Client: My target is GatB/YqeY from Candidatus Saccharibacteria: MANLKERIQADLKSAMLARDSLKTVTLQGLKAVILNEEVAKNVRDTGLDDIRIEQLIAREIKKRDEAAEMYEQGLNQQSAEKERAEKQILSVYLPDQLGESEIQDIVDSVITELNSEGIKDMGRVIATVKNKTGNKADGAVVAKLVKKRLQ

The starting design is a 92-residue minibinder: DEDEDEEDEDEEDSEAYQIARGFEYAIQQAAKQLEALGLLYRQLLLSSPDGSEILREYRRAYRRKLRKHMRELWKFIERLAEALAKEREEEQ

The predicted pose of the binder on its target:
């Protein structure tokens, strides 16, 4: 049984009792996304594990980031702020994100560990760093830092 | 005043009903992204009045995003149909 799923359900109940409508709608939507994936993977009885739920949350956050940027550039600040507020609600369920200097340290360590010789090893280095960072780092940021380091 | 939020918590809705609620949520998210894309390209057109290339870029980007959302929504429809079929078997 996934502890993250139970935490999300408890927070939904608390948001409903507090009449926090934005949080309620956001978490109801997340619950629906989780259920849909459980049905798709034929794991309704056992539930998704926390890592899979974190991956779904990261995708939902990315959608809100993309919409917020487009709304801001389209001069609809109110909708951009609403998207950012939904992102903030979802973000509490991800592990604490690594800072850029922390990711850089991991990148440096992996390059040394793998005895990397340059750009030819970029894919292998990126994969190893992503395996170590999990959902604590955005894959695009990891790829950018690895590319920078191996140039 | 009215306290409707507690009633949702007390019901164990069928799997099909819960998937249908997920479908509605997915439609709302798709609509938000398409709306935001339209507002972005409107601002680009205002800043570049000779913008036939901007209009072509908008149509391409809109079509790509619409196709992606339609594929995802169609998967919800397939899962709803499967859930309804399971409910009919269990009622027999």
């Amino acid at each position: 049984m996934a502890n993250l799923k139970e935490r999300i359900q408890a927070d939904l109940k608390s948001a409903m009792l507090a009449r926090d409508s934005l949080k309620t709608v956001t978490l109801q939507g997340l619950k629906a996304v989780i259920l849909n994936e459980e049905v798709a993977k034929n794991v309704r009885d056992t539930g998704l594990d926390d890592i899979r739920i974190e991956q779904l949350i990261a995708r939902e956050i990315k959608k809100r980031d993309e919409a917020a940027e487009m709304y801001e550039q389209g001069l609809n600040q109110q909708s951009a702020e609403k998207e950012r507020a939904e992102k903030q609600i979802l973000s509490v369920y991800l592990p604490d994100q690594l800072g850029e200097s922390e990711i850089q340290d991991i990148v440096d360590s992996v390059i040394t560990e793998l005895n990397s010789e340059g750009i030819k090893d970029m894919g292998r280095v990126i994969a190893t760093v992503k395996n170590k960072t999990g959902n604590k780092a955005d894959g695009a940021v990891v790829a950018k830092l690895v590319k920078k380091r191996l140039q | 005043d009215e306290d409707e939020d507690e009633e949702d918590e007390d019901e164990e809705d069928s799997e099909a009903y819960q998937i249908a609620r997920g479908f509605e949520y997915a439609i709302q998210q798709a609509a938000k992204q398409l709306e935001a894309l339209g507002l972005l390209y409107r601002q680009l057109l205002l800043s570049s009045p000779d913008g036939s290339e901007i209009l072509r870029e908008y149509r391409r980007a809109y079509r790509r995003k619409l196709r992606k959302h339609m594929r995802e929504l169609w998967k919800f429809i397939e899962r709803l149909a499967e859930a309804l079929a399971k409910e009919r078997e269990e009622e027999q």

Where does it sit?

Consultant: Every structure and binding effect here is computed, and none is measured. The binder's first helix lies across a mostly helical site, running from the target's hydrophobic V33, L35 and V39, past its E60 and R64, to its M70 and Y71, near acidic E83 and E86. The binder's second helix reaches target N36 and A40, and its acidic leading loop meets target K13.

Client: In trial 1, would the binder swaps Q29→E and Q43→Y be a gain or a loss?

Consultant: A predicted loss. In the first helix, Q29 grazes target R64 and Q43 rests against target G74 and L75. The variant has no reliable placement, so the added charge or the bulky ring could be responsible. The start remains the running best.

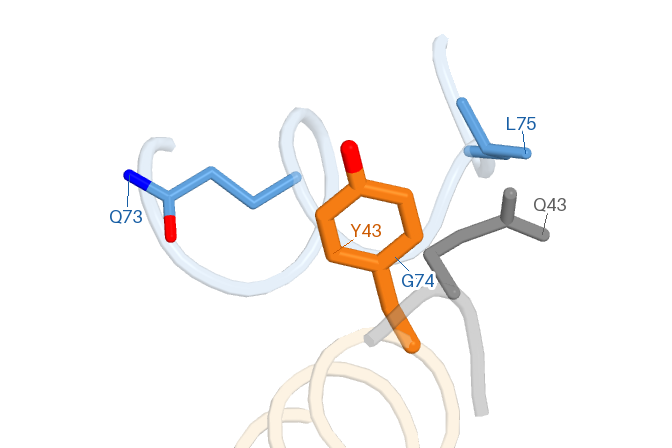
Q43→Y beside target Q73, G74 and L75, with the old side chain gray, the new one orange and target residues blue. The close-ups each come from a single predicted structure, whose polar contacts are dashed; the description keeps to bonds found in a majority of the models.

Client: Rate K32→P with L37→Y: helps, hurts, or neutral?

Consultant: Hurts badly, in the prediction. K32 forms salt bridges with target E83 and E86, and L37 touches target M70. No dependable pose emerges afterward. Proline removes the charge and probably distorts the helix, though the tyrosine may contribute.

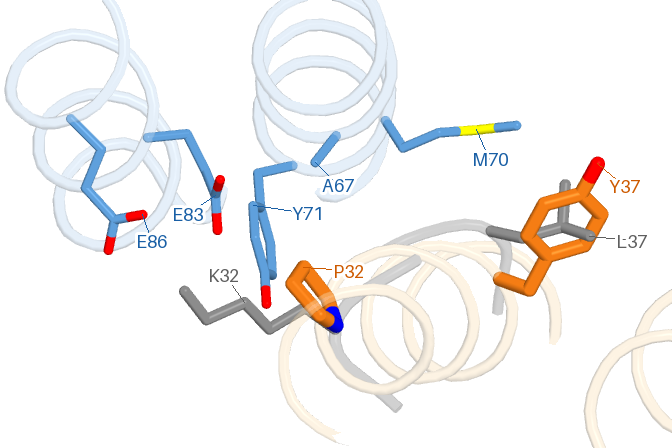
K32→P and L37→Y near target M70, Y71, E83 and E86.

Client: Should Q18→H with F76→R be considered a gain-of-binding variant?

Consultant: No, it is expected to lose a lot of binding. Q18 lies against target L35, and second-helix F76 against target N36. The new contacts are uncertain, and either swap could disturb that packing.

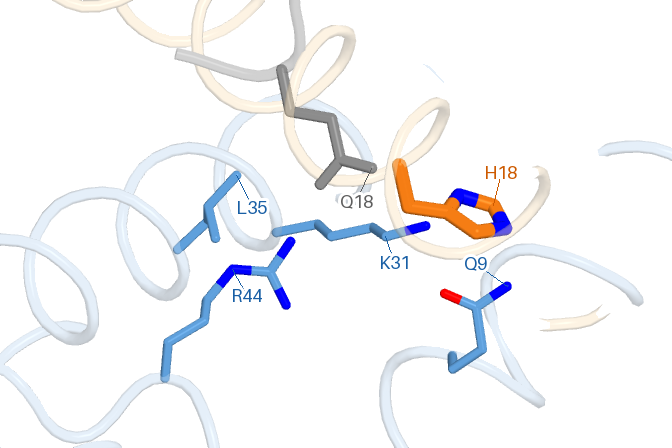
Q18→H overlaid on the earlier pose, near target Q9, K31, L35 and R44.

Client: Is D5→K with E9→Q a downgrade from the running best?

Consultant: Yes, a predicted downgrade. In the binder's loop, D5 has no stable partner, while E9 forms a salt bridge with target K13. The variant's placement is unclear, but making the loop less acidic plausibly weakens that attraction.

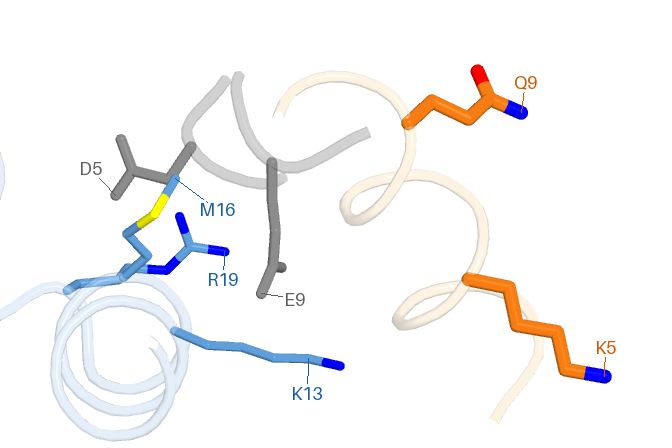
E9→Q and D5→K overlaid on the earlier pose, near target K13, M16 and R19.

Client: Would trial 5, E35→D with L39→H, be a gain or a loss?

Consultant: A large predicted gain. In the first helix, the shorter D35 keeps the hydrogen bond and packing with target Y71. H39 sits against target Y71 and N76 as leucine does, and adds a hydrogen bond to N76. A polar ring may suit this partly polar patch, but neither swap is tested alone. Both enter the running best.

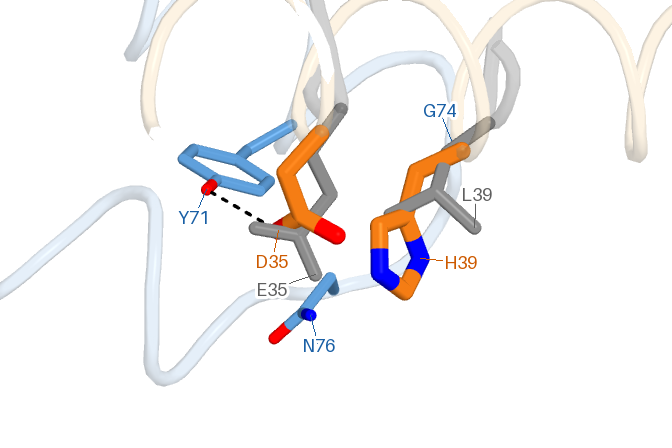
L39→H and E35→D beside target Y71, G74 and N76.

Client: How do you rate Q18→I with G22→Y?

Consultant: It helps predicted binding, and both swaps carry forward. I18 keeps the contact with target L35 and adds V39. Where G22 only brushes target A32, Y22 lies against target V33 and N36. Together they probably cover this hydrophobic stretch better. Elsewhere, binder D13 gains a backbone hydrogen bond to target R44, binder Y25 and K32 gain packing with target E60 and Y71 respectively, and binder F76 leaves target N36.

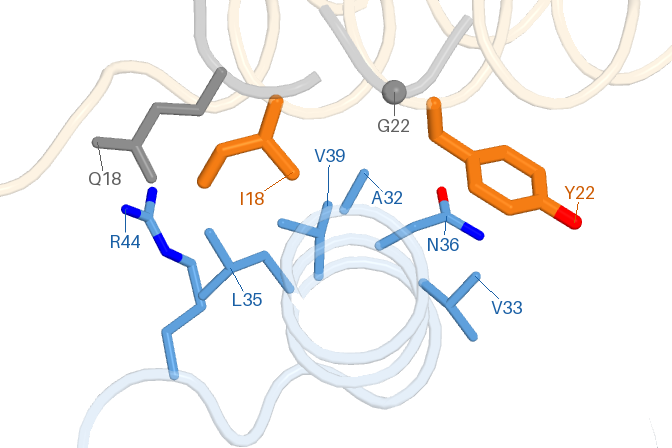
Q18→I and G22→Y beside target V33, L35, N36 and V39.

Client: Does K32→R with R79→M count as a gain of binding?

Consultant: No, predicted binding is about level, so neither is kept. R32 retains the salt bridges to target E83 and E86 but stops packing against Y71. On the second helix, M79 trades a hydrogen bond with target N36 for contact with A40, while binder E15 picks up target R44.

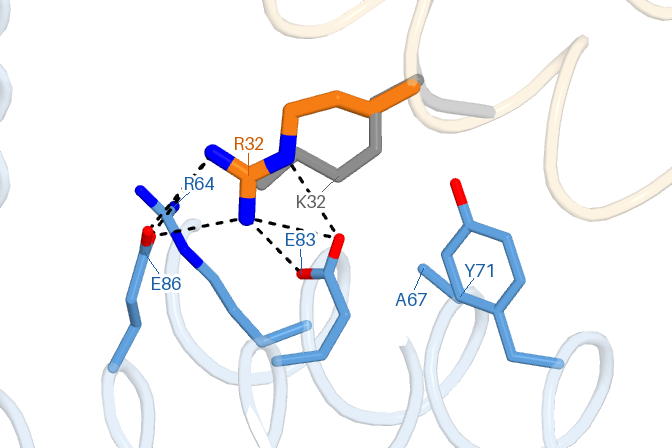
K32→R among target R64, Y71, E83 and E86.

Client: Should Q29→Y with H39→S be considered a downgrade?

Consultant: Yes, a steep one as modelled. Q29 hardly meets target R64, whereas H39 nestles against target Y71 and N76. With no trustworthy new pose, I can only infer that serine is too small or tyrosine crowds its neighbors.

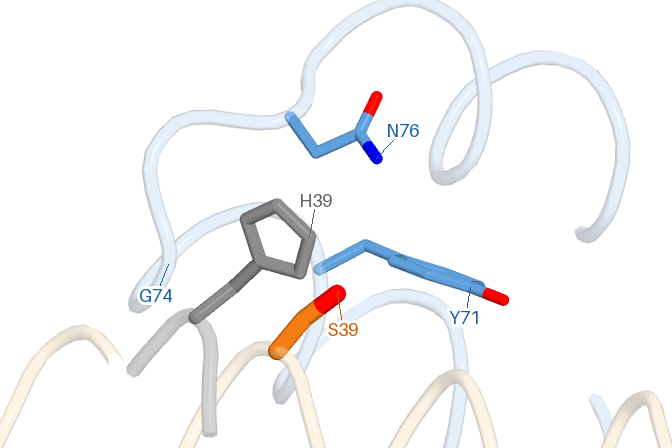
H39→S beside target Y71, G74 and N76.

Client: Is trial 9, I19→V with L40→A, a gain or a loss?

Consultant: A large computed loss. I19 contacts target V39, and L40 contacts target M70 and Q73. The variant cannot be placed reliably. Both swaps trim hydrophobic side chains, probably thinning the packing toward both ends of the site.

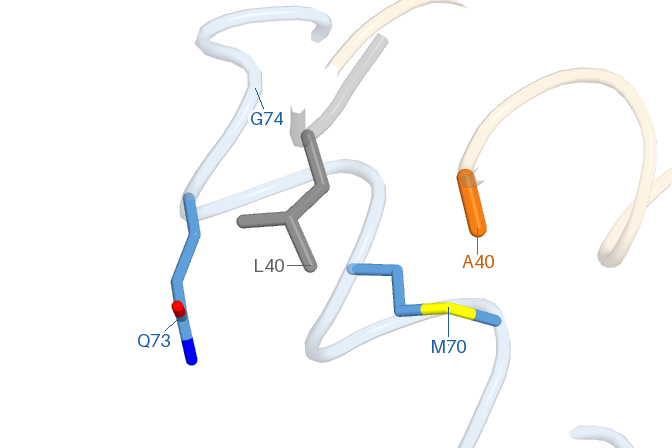
L40→A overlaid on the earlier pose, near target M70, Q73 and G74.

Client: Does I18→F with K32→Q help, hurt, or do neither?

Consultant: It is predicted to hurt greatly. I18 fits against target L35 and V39, and K32 pairs with target E83 and E86. The new arrangement is unresolved, but glutamine cannot form salt bridges, and phenylalanine may be too bulky.

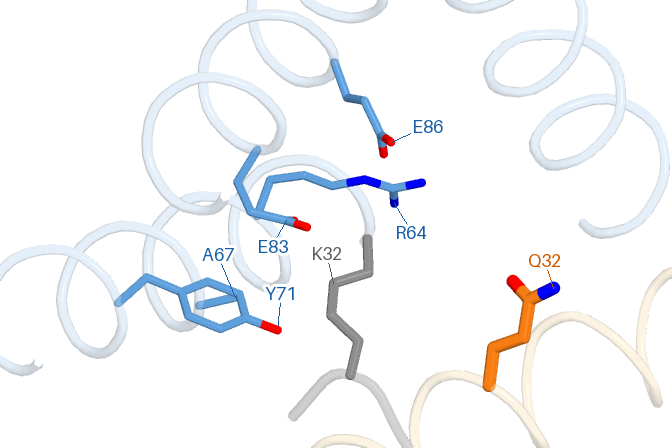
K32→Q overlaid on the earlier pose, near target R64, Y71, E83 and E86.

Client: Is E6→D with K32→R a gain-of-binding variant?

Consultant: No, it is modelled as neutral, and the running best stands. Neither acid at loop position 6 holds onto the target. Like lysine, R32 bridges to target E83 and E86 while close to the target's positive R64, which suggests that either base can serve.

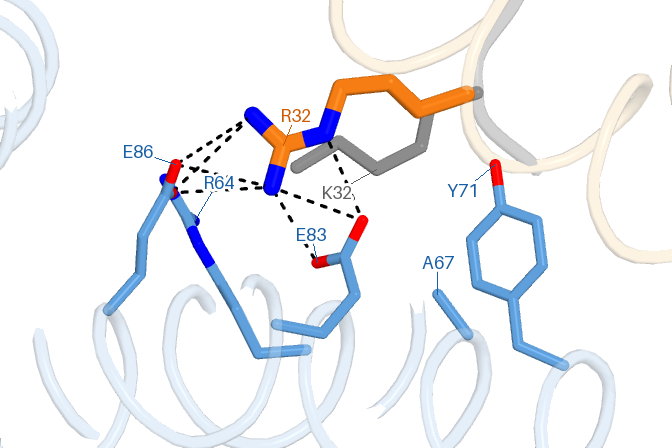
K32→R beside target R64, Y71, E83 and E86.

Client: Would you call Y22→Q with Y25→H a downgrade?

Consultant: Yes, a severe predicted downgrade. Y22 covers target V33 and N36. Y25 lies against target G29, V33 and E60, and hydrogen-bonds to E60 and R64. No clear pose results, and the smaller replacements probably cannot span the same surface.

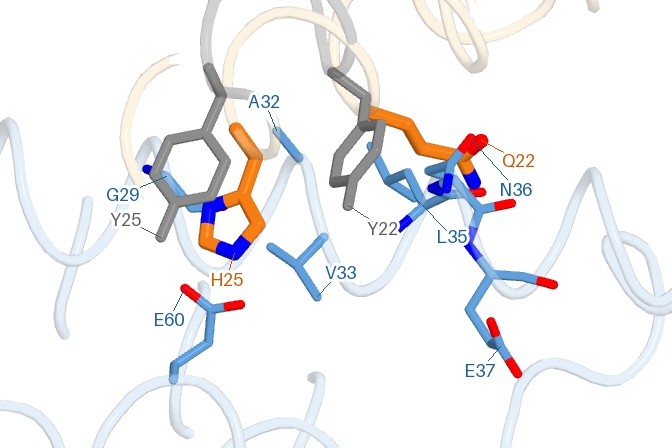
Y25→H and Y22→Q overlaid on the earlier pose, near target G29, V33, N36 and E60.

Client: Would trial 13, R21→Q with Y22→F, gain or lose binding?

Consultant: It is expected to lose heavily. R21 only skims target A32, and phenylalanine keeps the ring that Y22 lays on target V33 and N36, yet the variant has no convincing placement. The contacts don't explain this; the lost hydroxyl or the lost charge might matter.

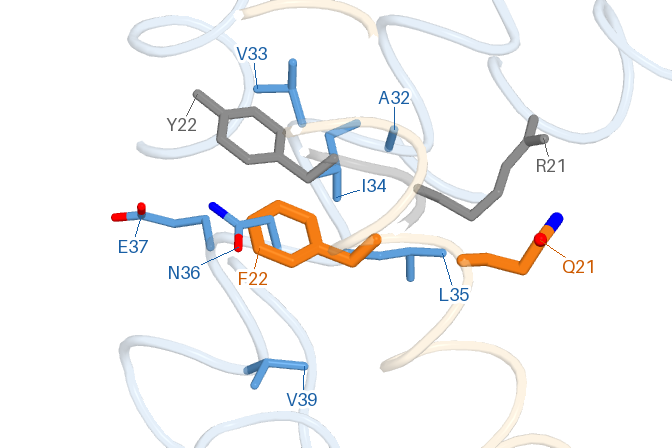
Y22→F and R21→Q overlaid on the earlier pose, near target A32, V33 and N36.

Client: What is your rating of K32→R with L46→A?

Consultant: It hurts predicted binding sharply. K32 pairs with target E83 and E86, L46 has no lasting target contact, and the variant's pose is uncertain. Since R32 is tolerated in earlier trials, I suspect L46 supports the binder's own fold, though the contacts cannot show that.

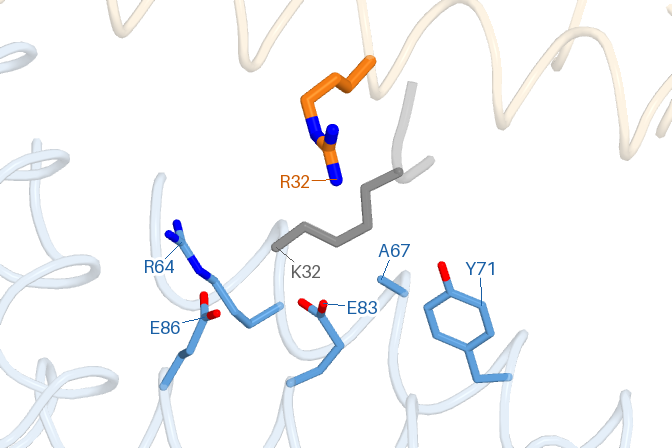
K32→R overlaid on the earlier pose, near target R64, Y71, E83 and E86.

Client: Should I count D8→V with K32→R as gaining binding?

Consultant: No, computed binding is about the same, and neither swap stays. Loop residue D8 has only glancing contact with target Q9 and K31, so V8 apparently gives up little by losing it. R32 preserves the salt bridges to target E83 and E86.

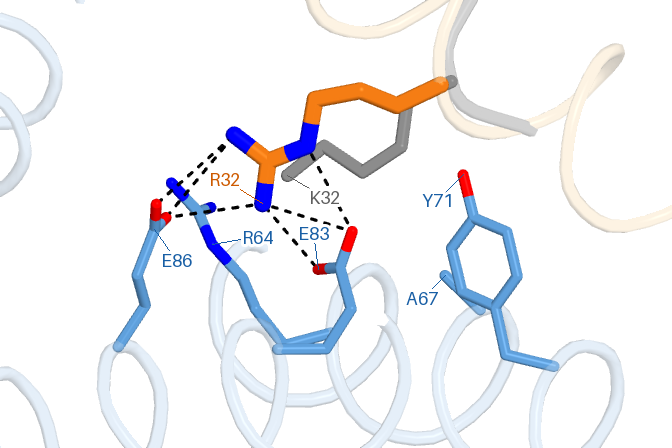
K32→R with target R64, A67, Y71, E83 and E86.

Client: Is E7→D with Y25→R a step down from the running best?

Consultant: Yes, a big predicted step down. In the loop, D7 meets target M16 instead of brushing K13. R25 keeps target G29 and hydrogen-bonds to Q28, but loses the tyrosine's contacts with target V33, E60 and R64. That loss seems the likelier cause.

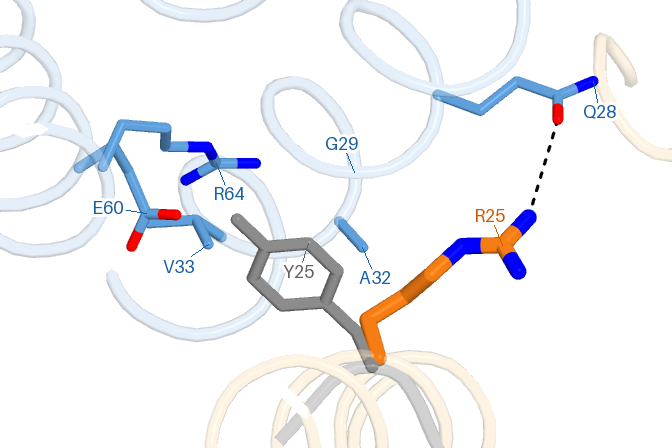
Y25→R among target Q28, G29, V33, E60 and R64.

Client: In trial 17, is D8→N with A36→W a gain or a loss?

Consultant: A major modelled loss. D8 scarcely reaches the target, but first-helix A36 tucks against target A67, M70 and Y71. Tryptophan probably cannot fit there, although there is no reliable pose to confirm it.

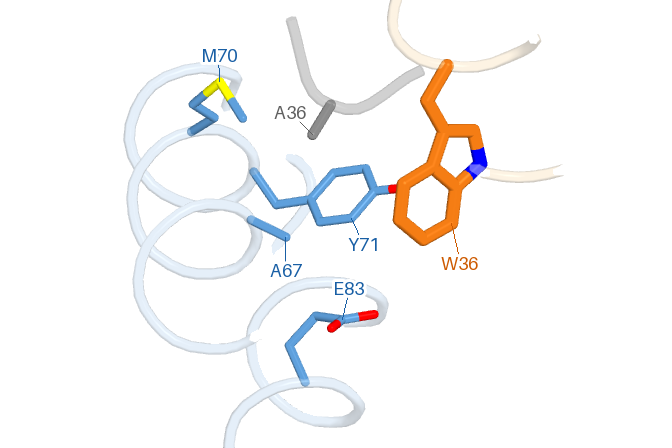
A36→W overlaid on the earlier pose, near target A67, M70, Y71 and E83.

Client: Rate Y22→E with R79→Q: helps, hurts, or neutral?

Consultant: Hurts, by prediction. E22 keeps contact with target V33 and N36, adding A32 and a hydrogen bond to N36, while Q79 loses the arginine's hydrogen bond to that same asparagine. The new contacts apparently don't make up for losing the ring, the arginine, or both.

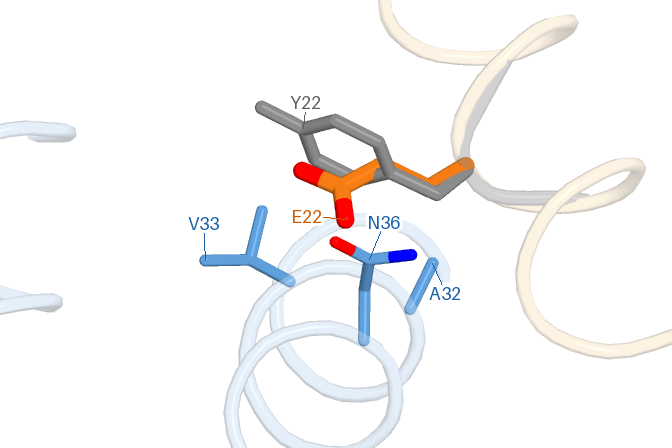
Y22→E beside target A32, V33 and N36.

Client: Which design is best overall?

Consultant: The one from trial 6, carrying Q18→I, G22→Y, E35→D and L39→H. It is predicted to bind far better than the start, with a confidently modelled interface. Its sequence is: DEDEDEEDEDEEDSEAYIIARYFEYAIQQAAKQLDALGHLYRQLLLSSPDGSEILREYRRAYRRKLRKHMRELWKFIERLAEALAKEREEEQ

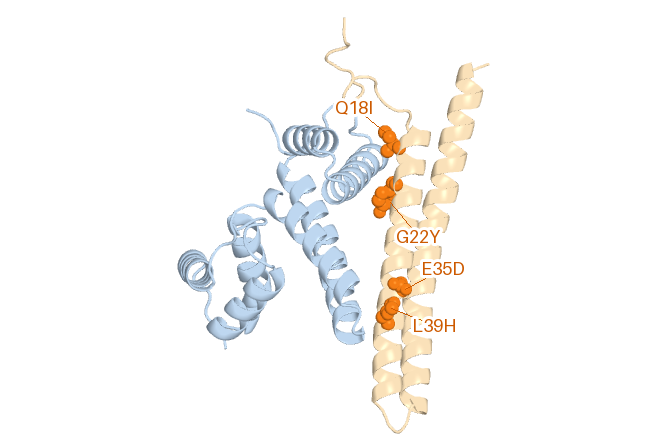
The final complex, with the target pale blue, the binder pale orange and side chains that differ from the start as orange spheres.

Client: What does this target want from a binder?

Consultant: The predictions favor one long helix carrying the interface, though paired swaps make each position's role an inference. At one end, they favor hydrophobic binder I18 and I19 over the target's L35 and V39 patch, and tyrosines at 22 and 25 around target V33, with Y25 hydrogen-bonding to target E60 and R64. Binder position 32 suits lysine or arginine, facing target E83 and E86.

Around the target's M70, Y71 and N76, they favor the binder's short acidic D35, small A36, polar aromatic H39 and hydrophobic L40. Second-helix R79 bonds to target N36 but appears replaceable by methionine.

They disfavor variants that replace either tyrosine, remove the charge at binder position 32, put bulk at 36, shrink 19, 39, 40 or 46, or strip the loop's acids at 5 and 9.